# Fitting a nanobody to the arginine-rich face of a RelE toxin

An arginine at the end of a strand, with two more directly behind it, marks one edge of the site explored here. The target is a RelE family toxin from a type II toxin-antitoxin system of Nisaea sp., and the binder is a nanobody. All structures and binding effects described below were calculated, not measured.

Target sequence: MKEVRFTEAAHKQLRSLSEASRITVKIQRYAETGEGNVVALRGSPGFRIRIGNYRAIFTETGTEILVHAVGRRRKIYD

Starting nanobody: EVQLVESGGGLVQAGGSLRLSCVASGIDVEDSYLAWYRQPPGNERDWVATIFADETEYADSVKGRFTVSRDNAKNTLYLQMNSLEPEDTATYYCWDGFDDIWGQGTLVTVSS

Residues are numbered sequentially along each chain, not by an antibody scheme. At the start, the binder's Tyr33 and Phe98 lay against the target's Ile57 and Ala69, while the binder's Asp100 formed a salt bridge with target Arg48. Every trial made substitutions in the reference, meaning the best nanobody so far, and was compared with it.

## Trial 1: Ser32Val + Tyr33Phe + Phe52Tyr

Predicted binding was sharply reduced. In the reference, Tyr33 in CDR1 covered the target's Ile57 and Ala69, and Phe52 in CDR2 met target Ala9, Gln13 and Ala69; Ser32 had no lasting contact. The variant could not be placed reliably, leaving the responsible substitution unknown.

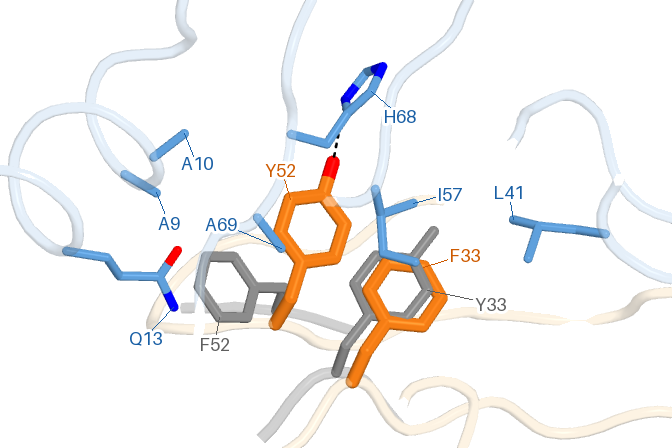
Phe52Tyr and Tyr33Phe near target Gln13, Ile57 and Ala69, with old side chains gray, new ones orange and target residues blue. Each close-up shows one of several predicted models, with close polar atoms joined by dashes; the text goes by what most predictions agree on, which may be fewer bonds.

## Trial 2: Ile27Asp

Predicted binding was essentially unchanged. Ile27 in CDR1 had made no regular contact, whereas aspartate formed a salt bridge with the target's Arg73. Exposed ion pairs often gain little over contact with water, which may explain the flat result.

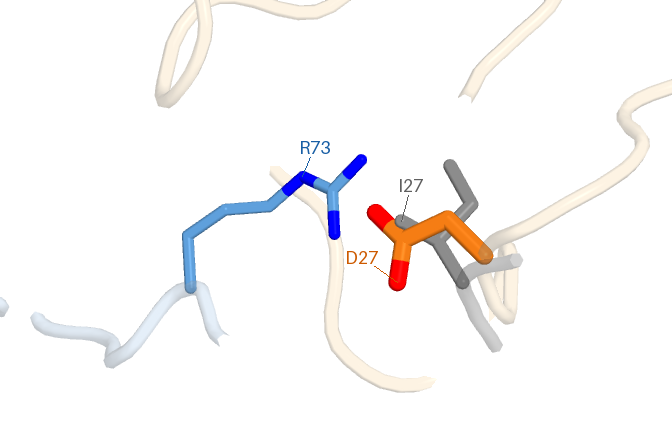
Ile27Asp beside target Arg73.

## Trial 3: Asp31Ser + Phe52Tyr + Phe98Met

This combination was computed to be about neutral. Ser31 grazed the target's Gln13, and Tyr52 hydrogen-bonded to it. In CDR3, Met98 kept phenylalanine's contacts with target Arg55, Ile57, Ala69 and Val70, though not Gly71, suggesting that a flexible hydrophobic chain could stand in for the ring.

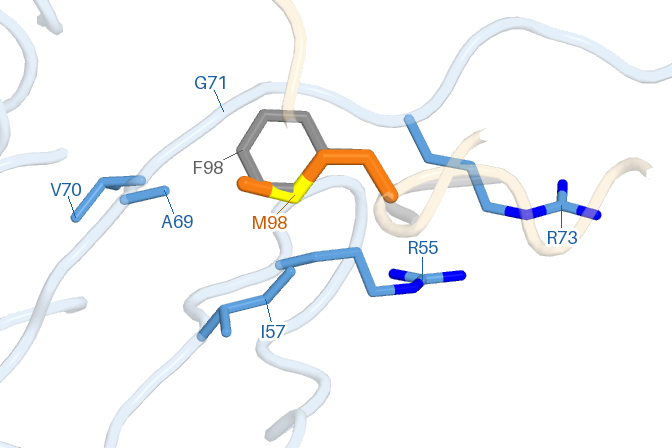
Phe98Met among target Arg55, Ile57, Ala69 and Val70.

## Trial 4: Asp31Ser + Asp96Thr + Asp100Glu

Again, predicted binding hardly moved. The longer Glu100 preserved the salt bridge to target Arg48, position 96 stayed disengaged, and Ser31 only brushed target Gln13. The framework's Tyr37 lost its hydrogen bond to target Ser44.

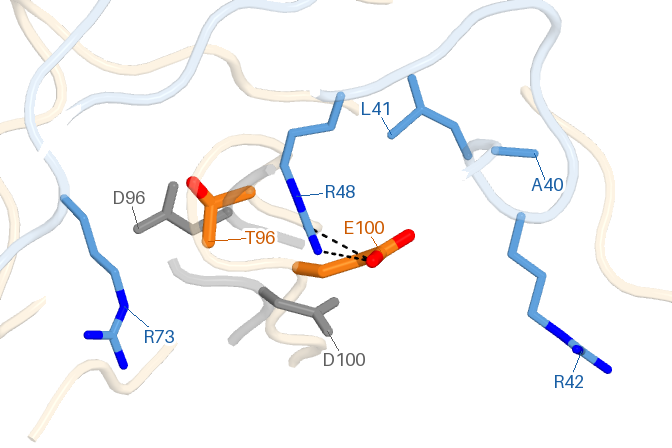
Asp100Glu and Asp96Thr near target Leu41, Arg42 and Arg48.

## Trial 5: Asp31Ser + Phe52Glu + Asp96Ala

Together these were predicted to destabilize the complex severely, and no dependable binding mode emerged. Ser31 had been tolerated in earlier combinations, and Asp96 had no steady partner. Suspicion therefore fell on Glu52, which put a charge where a ring had met the target's Ala9 and Ala69.

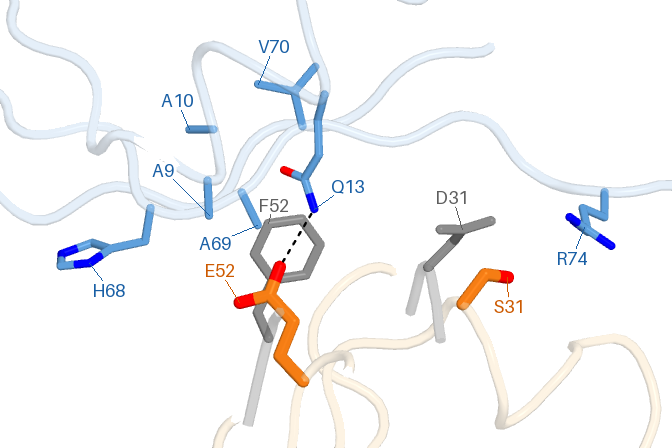
Phe52Glu and Asp31Ser near target Ala9, Gln13 and Ala69.

## Trial 6: Asp31Arg + Trp95Glu + Phe98Tyr

The set was computed to be unfavorable, with the variant's position left uncertain. It removed the tryptophan that had rested on target Leu41, added a hydroxyl at the largely nonpolar contact made by Phe98, and brought an arginine toward an already positive surface. Any of these could have contributed.

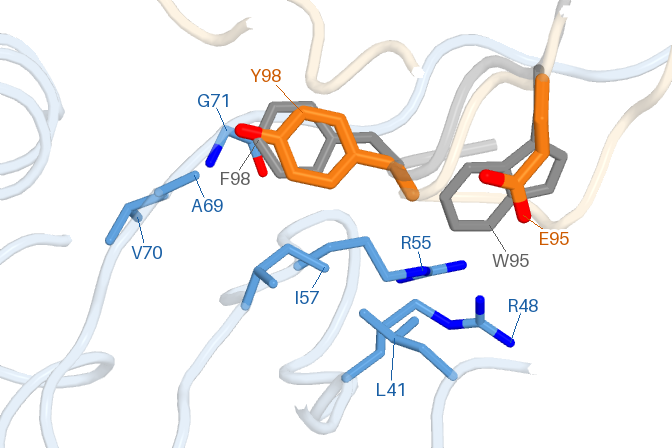
Phe98Tyr and Trp95Glu near target Leu41, Arg55 and Ile57.

## Trial 7: Phe98Gln

This single substitution greatly reduced predicted binding, and the model no longer settled on an arrangement. Phe98 had spanned the target's Arg55, Ile57, Ala69, Val70 and Gly71. Glutamine is about as long as the methionine tolerated in trial 3, so its polar amide was the likelier problem on this greasy patch.

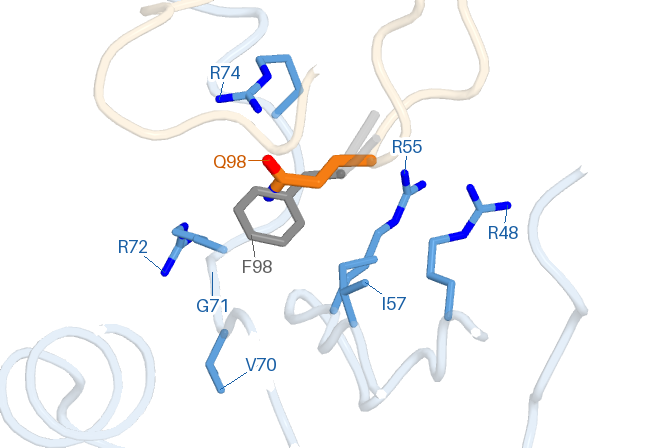
Phe98Gln near target Arg55, Ile57, Val70 and Gly71.

## Trial 8: Ser32Asp + Tyr33Val + Asp99Trp

The computed effect was strongly unfavorable. Valine would have less reach than Tyr33 toward the target's Ile57 and Ala69, while bulky tryptophan replaced an aspartate that had only skimmed target Arg73 and Arg74. Without a trustworthy structure, neither could be separated from the new charge at position 32.

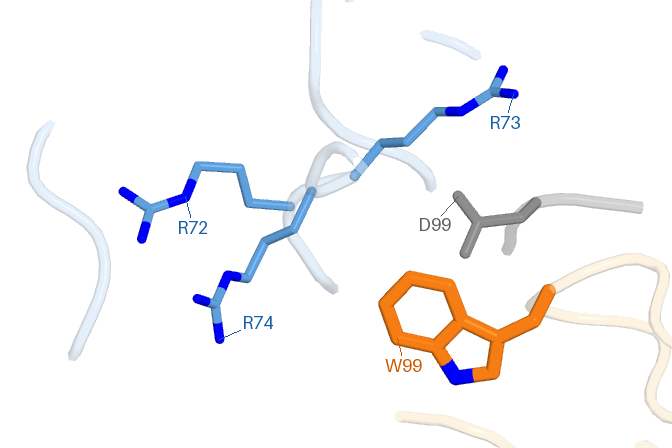
Asp99Trp beside target Arg72, Arg73 and Arg74.

## Trial 9: Ile27Thr

Threonine left predicted binding about where it was. It touched the target's Arg74, which isoleucine had not, and the binder's Glu55 gained a hydrogen bond to the backbone of target Ala9. As in trial 2, a new contact from position 27 brought no clear benefit.

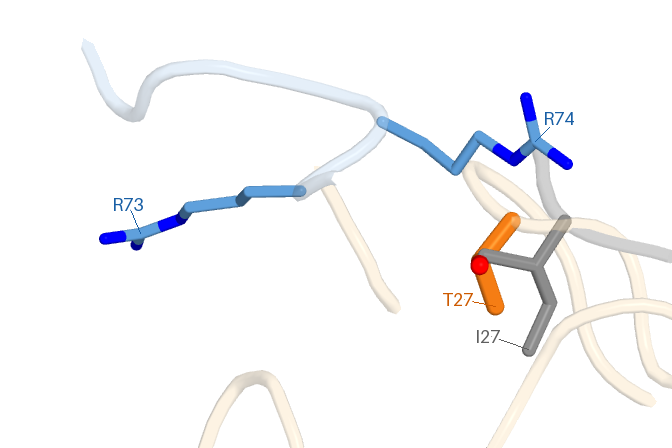
Ile27Thr near target Arg73 and Arg74.

## Trial 10: Asp99Gln

The substitution was predicted to stabilize the complex, and this variant became the reference. Asp99 in CDR3 had been marginal to the interface, but glutamine lay along the target's Arg73 and Arg74 and hydrogen-bonded to the backbone of Arg72 and Arg74. Its longer side chain and donor amide plausibly suited the loop's main chain, even at the price of a negative charge.

In the framework, Val2 gained contact with target Arg74 and Trp47 with target Gly43, while Tyr37 lost its bond to target Ser44.

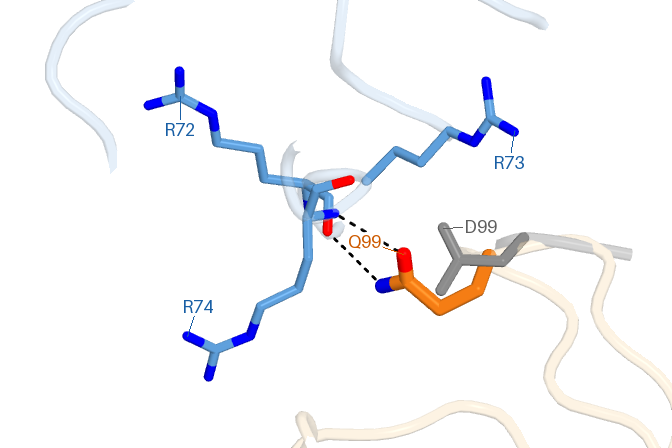
Asp99Gln alongside target Arg72, Arg73 and Arg74.

## Trial 11: Asp31Tyr + Phe98His + Asp100Trp

Predicted binding fell steeply, and the resulting geometry was unreliable. Tryptophan could not retain Asp100's salt bridge to target Arg48, and histidine made position 98 more polar. Both were plausible costs, although Tyr31 may also have played a part.

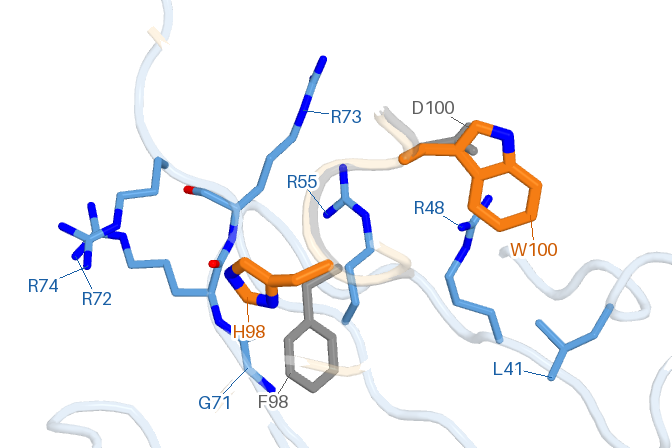
Phe98His and Asp100Trp near target Arg48 and Arg55, with the variant overlaid on the reference's pose.

## Trial 12: Gly97Pro

Proline in this CDR3 position was computed to be unfavorable. It kept the backbone hydrogen bond to target Arg48 and added contact with target Ile57. Elsewhere, the binder's Glu55 and Trp95 gained contacts and Val2 lost one. These changes did not explain the decline; perhaps the rigid ring strained the loop.

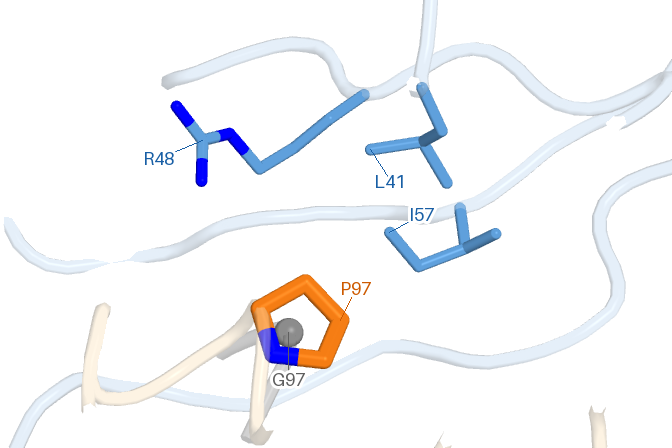
Gly97Pro near target Leu41, Arg48 and Ile57.

## Trial 13: Asp31Thr + Phe52Ser + Phe98Leu

Predicted binding improved, and all three substitutions entered the reference. Leu98 reached the target's Ile57, kept contact with Arg55, Ala69 and Val70, and made a backbone hydrogen bond to Arg55. Thr31 formed a backbone hydrogen bond with target Gln13, which aspartate had merely grazed.

Ser52 gave up most of phenylalanine's contacts, yet the binder's Tyr33 now also met target Leu41 and His68, and Glu55 hydrogen-bonded to that histidine. Smaller side chains may have allowed closer seating, but no substitution could be credited individually.

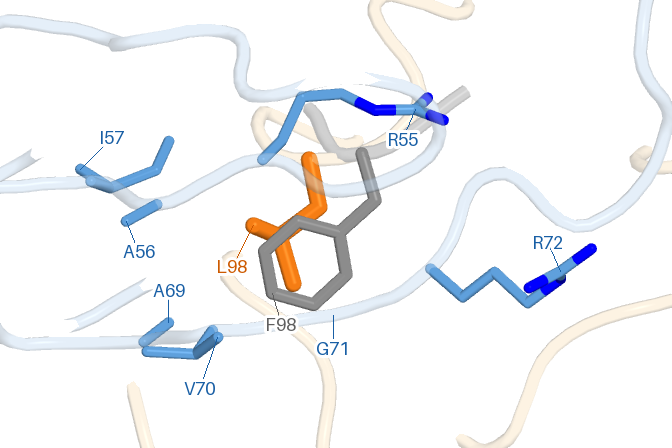
Phe98Leu among target Arg55, Ala56, Ile57, Ala69 and Val70.

## Trial 14: Tyr33Phe + Leu98Phe + Gln99Asp

This variant was predicted to be far less stable as a complex. Phe33 lost contact with target His68, and Phe98 lacked leucine's backbone bond to target Arg55. Asp99 gained a salt bridge with target Arg73 but lost the bond to the backbone of Arg72. Its share of the decline was unknown, though the direction agreed with trial 10.

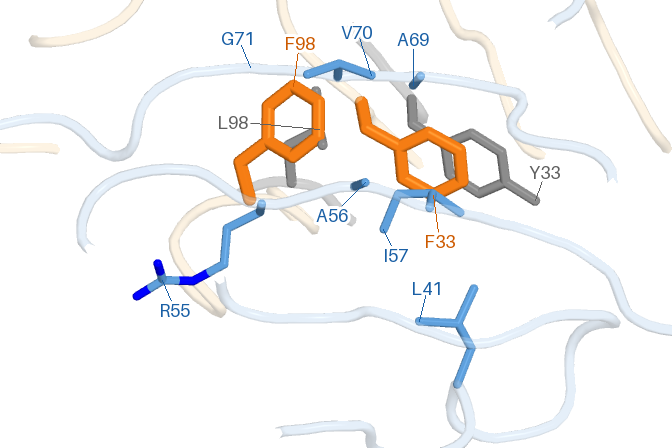
Leu98Phe and Tyr33Phe near target Leu41, Arg55, Ile57 and Ala69.

## Trial 15: Thr31Asp + Leu98Tyr + Gln99Asp

The combination was computed to be highly unfavorable, and the nanobody shifted on the target. Asp31 and Asp99 formed salt bridges with target Arg74 and Arg73, respectively, but the backbone-mediated bonds of Thr31, Leu98 and Gln99 disappeared. Tyr98 hydrogen-bonded to the backbone of target Gly71 while leaving Ala69 and Val70. The new polar contacts apparently could not make up for the lost fit.

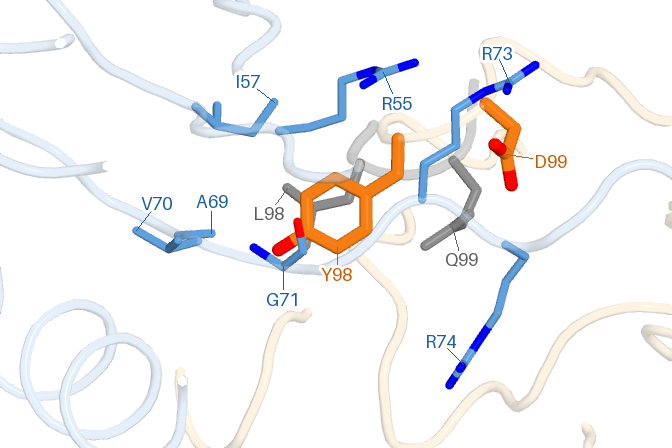
Leu98Tyr and Gln99Asp near target Ile57, Gly71, Arg73 and Arg74.

## Trial 16: Ala53Gly + Glu57Asn + Ile101Val

These substitutions were computed to be favorable and were carried forward. In CDR2, positions 53 and 57 still only brushed the target's Ala9 and Pro45, respectively. Val101 in CDR3 remained uninvolved, and the binder's Trp95 loosened its contact with target Leu41. The contacts offered no explanation for the gain.

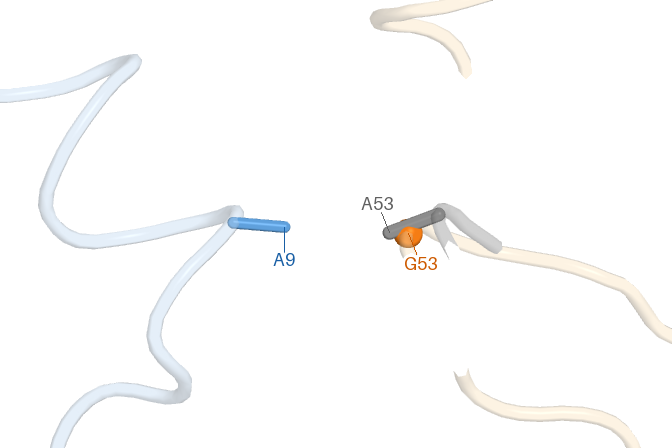
Ala53Gly beside target Ala9.

## Trial 17: Thr31Ser + Glu55Asn + Trp95Ser

A large reduction in predicted binding followed. Ser31 kept the backbone bond to target Gln13, but Asn55 lost glutamate's hydrogen bond to target His68, and Ser95 lacked even tryptophan's light contacts. The binder's Tyr33 also parted from target Ala69, and Trp102 from target Arg42. Shortening Glu55 or removing the bulk of Trp95 may have unsettled the surrounding interface.

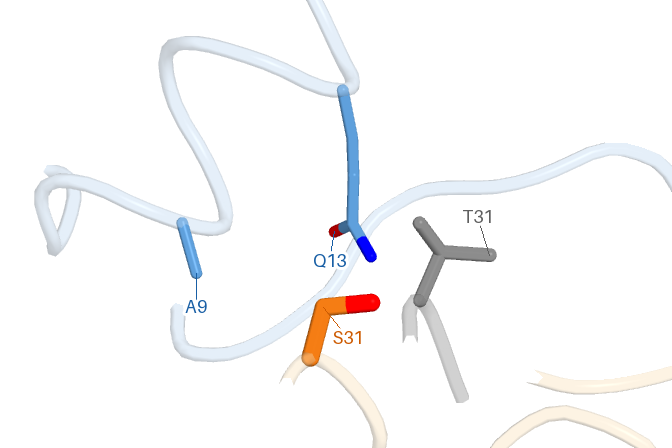
Thr31Ser near target Ala9 and Gln13.

## Trial 18: Tyr33Thr + Ser52His + Gly97Arg

The trio was predicted to destabilize the complex markedly and gave no credible docking arrangement. Threonine was probably too small to span the target's Leu41, Ile57, His68 and Ala69 as Tyr33 had. Histidine replaced a serine bonded to the backbone of target His68, and Arg97 put bulk and positive charge beside target Arg48.

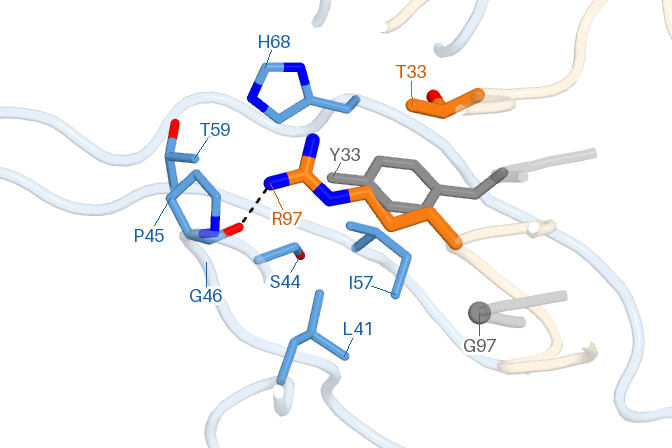
Gly97Arg and Tyr33Thr near target Leu41, Ile57 and His68.

## Trial 19: Tyr33Leu + Glu55Leu + Gln99Asn

Predicted binding was much reduced, with no well-defined complex to inspect. Leucine removed the ring at position 33 and the ability to hydrogen-bond with target His68 at position 55. Asparagine kept the amide of Gln99 but may have fallen short of the target's backbone.

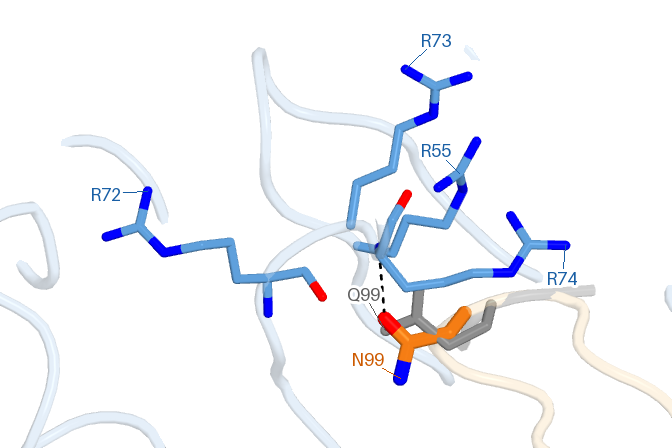
Gln99Asn near target Arg72, Arg73 and Arg74.

## What this target wants from a binder

The best design was the reference from trial 16, with predicted binding far better than the start and a confidently modelled interface. It carried Asp31Thr + Phe52Ser + Ala53Gly + Glu57Asn + Phe98Leu + Asp99Gln + Ile101Val.

Final nanobody: EVQLVESGGGLVQAGGSLRLSCVASGIDVETSYLAWYRQPPGNERDWVATISGDETNYADSVKGRFTVSRDNAKNTLYLQMNSLEPEDTATYYCWDGLQDVWGQGTLVTVSS

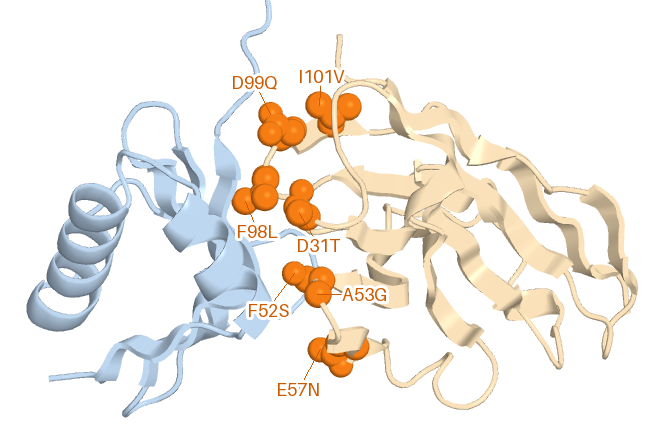
The final complex, with the target pale blue, the binder pale orange and side chains that differ from the start as orange spheres.

The predictions favored a hydrophobic side chain at binder position 98, leucine in the best design, over the target's Ile57, Ala69 and Val70. Beside it they favored Gln99, bonding to the backbone of the target's arginine loop, and glycine over proline at 97. These positions had the clearest evidence, since each was also changed alone.

Combined substitutions gave more tentative support to keeping Tyr33 across the target's strands, Glu55 against target His68, an acid at 100 opposite target Arg48, and the bulky Trp95. The small, polar Thr31 and Ser52 accompanied a predicted gain, while the framework's Tyr37, Trp47 and Trp102 held the target loop from Arg42 to Pro45.

The predictions argued against polar side chains at 98 and against replacing Tyr33, which was only ever changed in sharply unfavorable combinations. They also gave no reason to add acids simply because the target is rich in arginine: no variant with a new salt bridge to Arg73 or Arg74 improved on its reference, whereas a neutral amide reaching the backbone there did.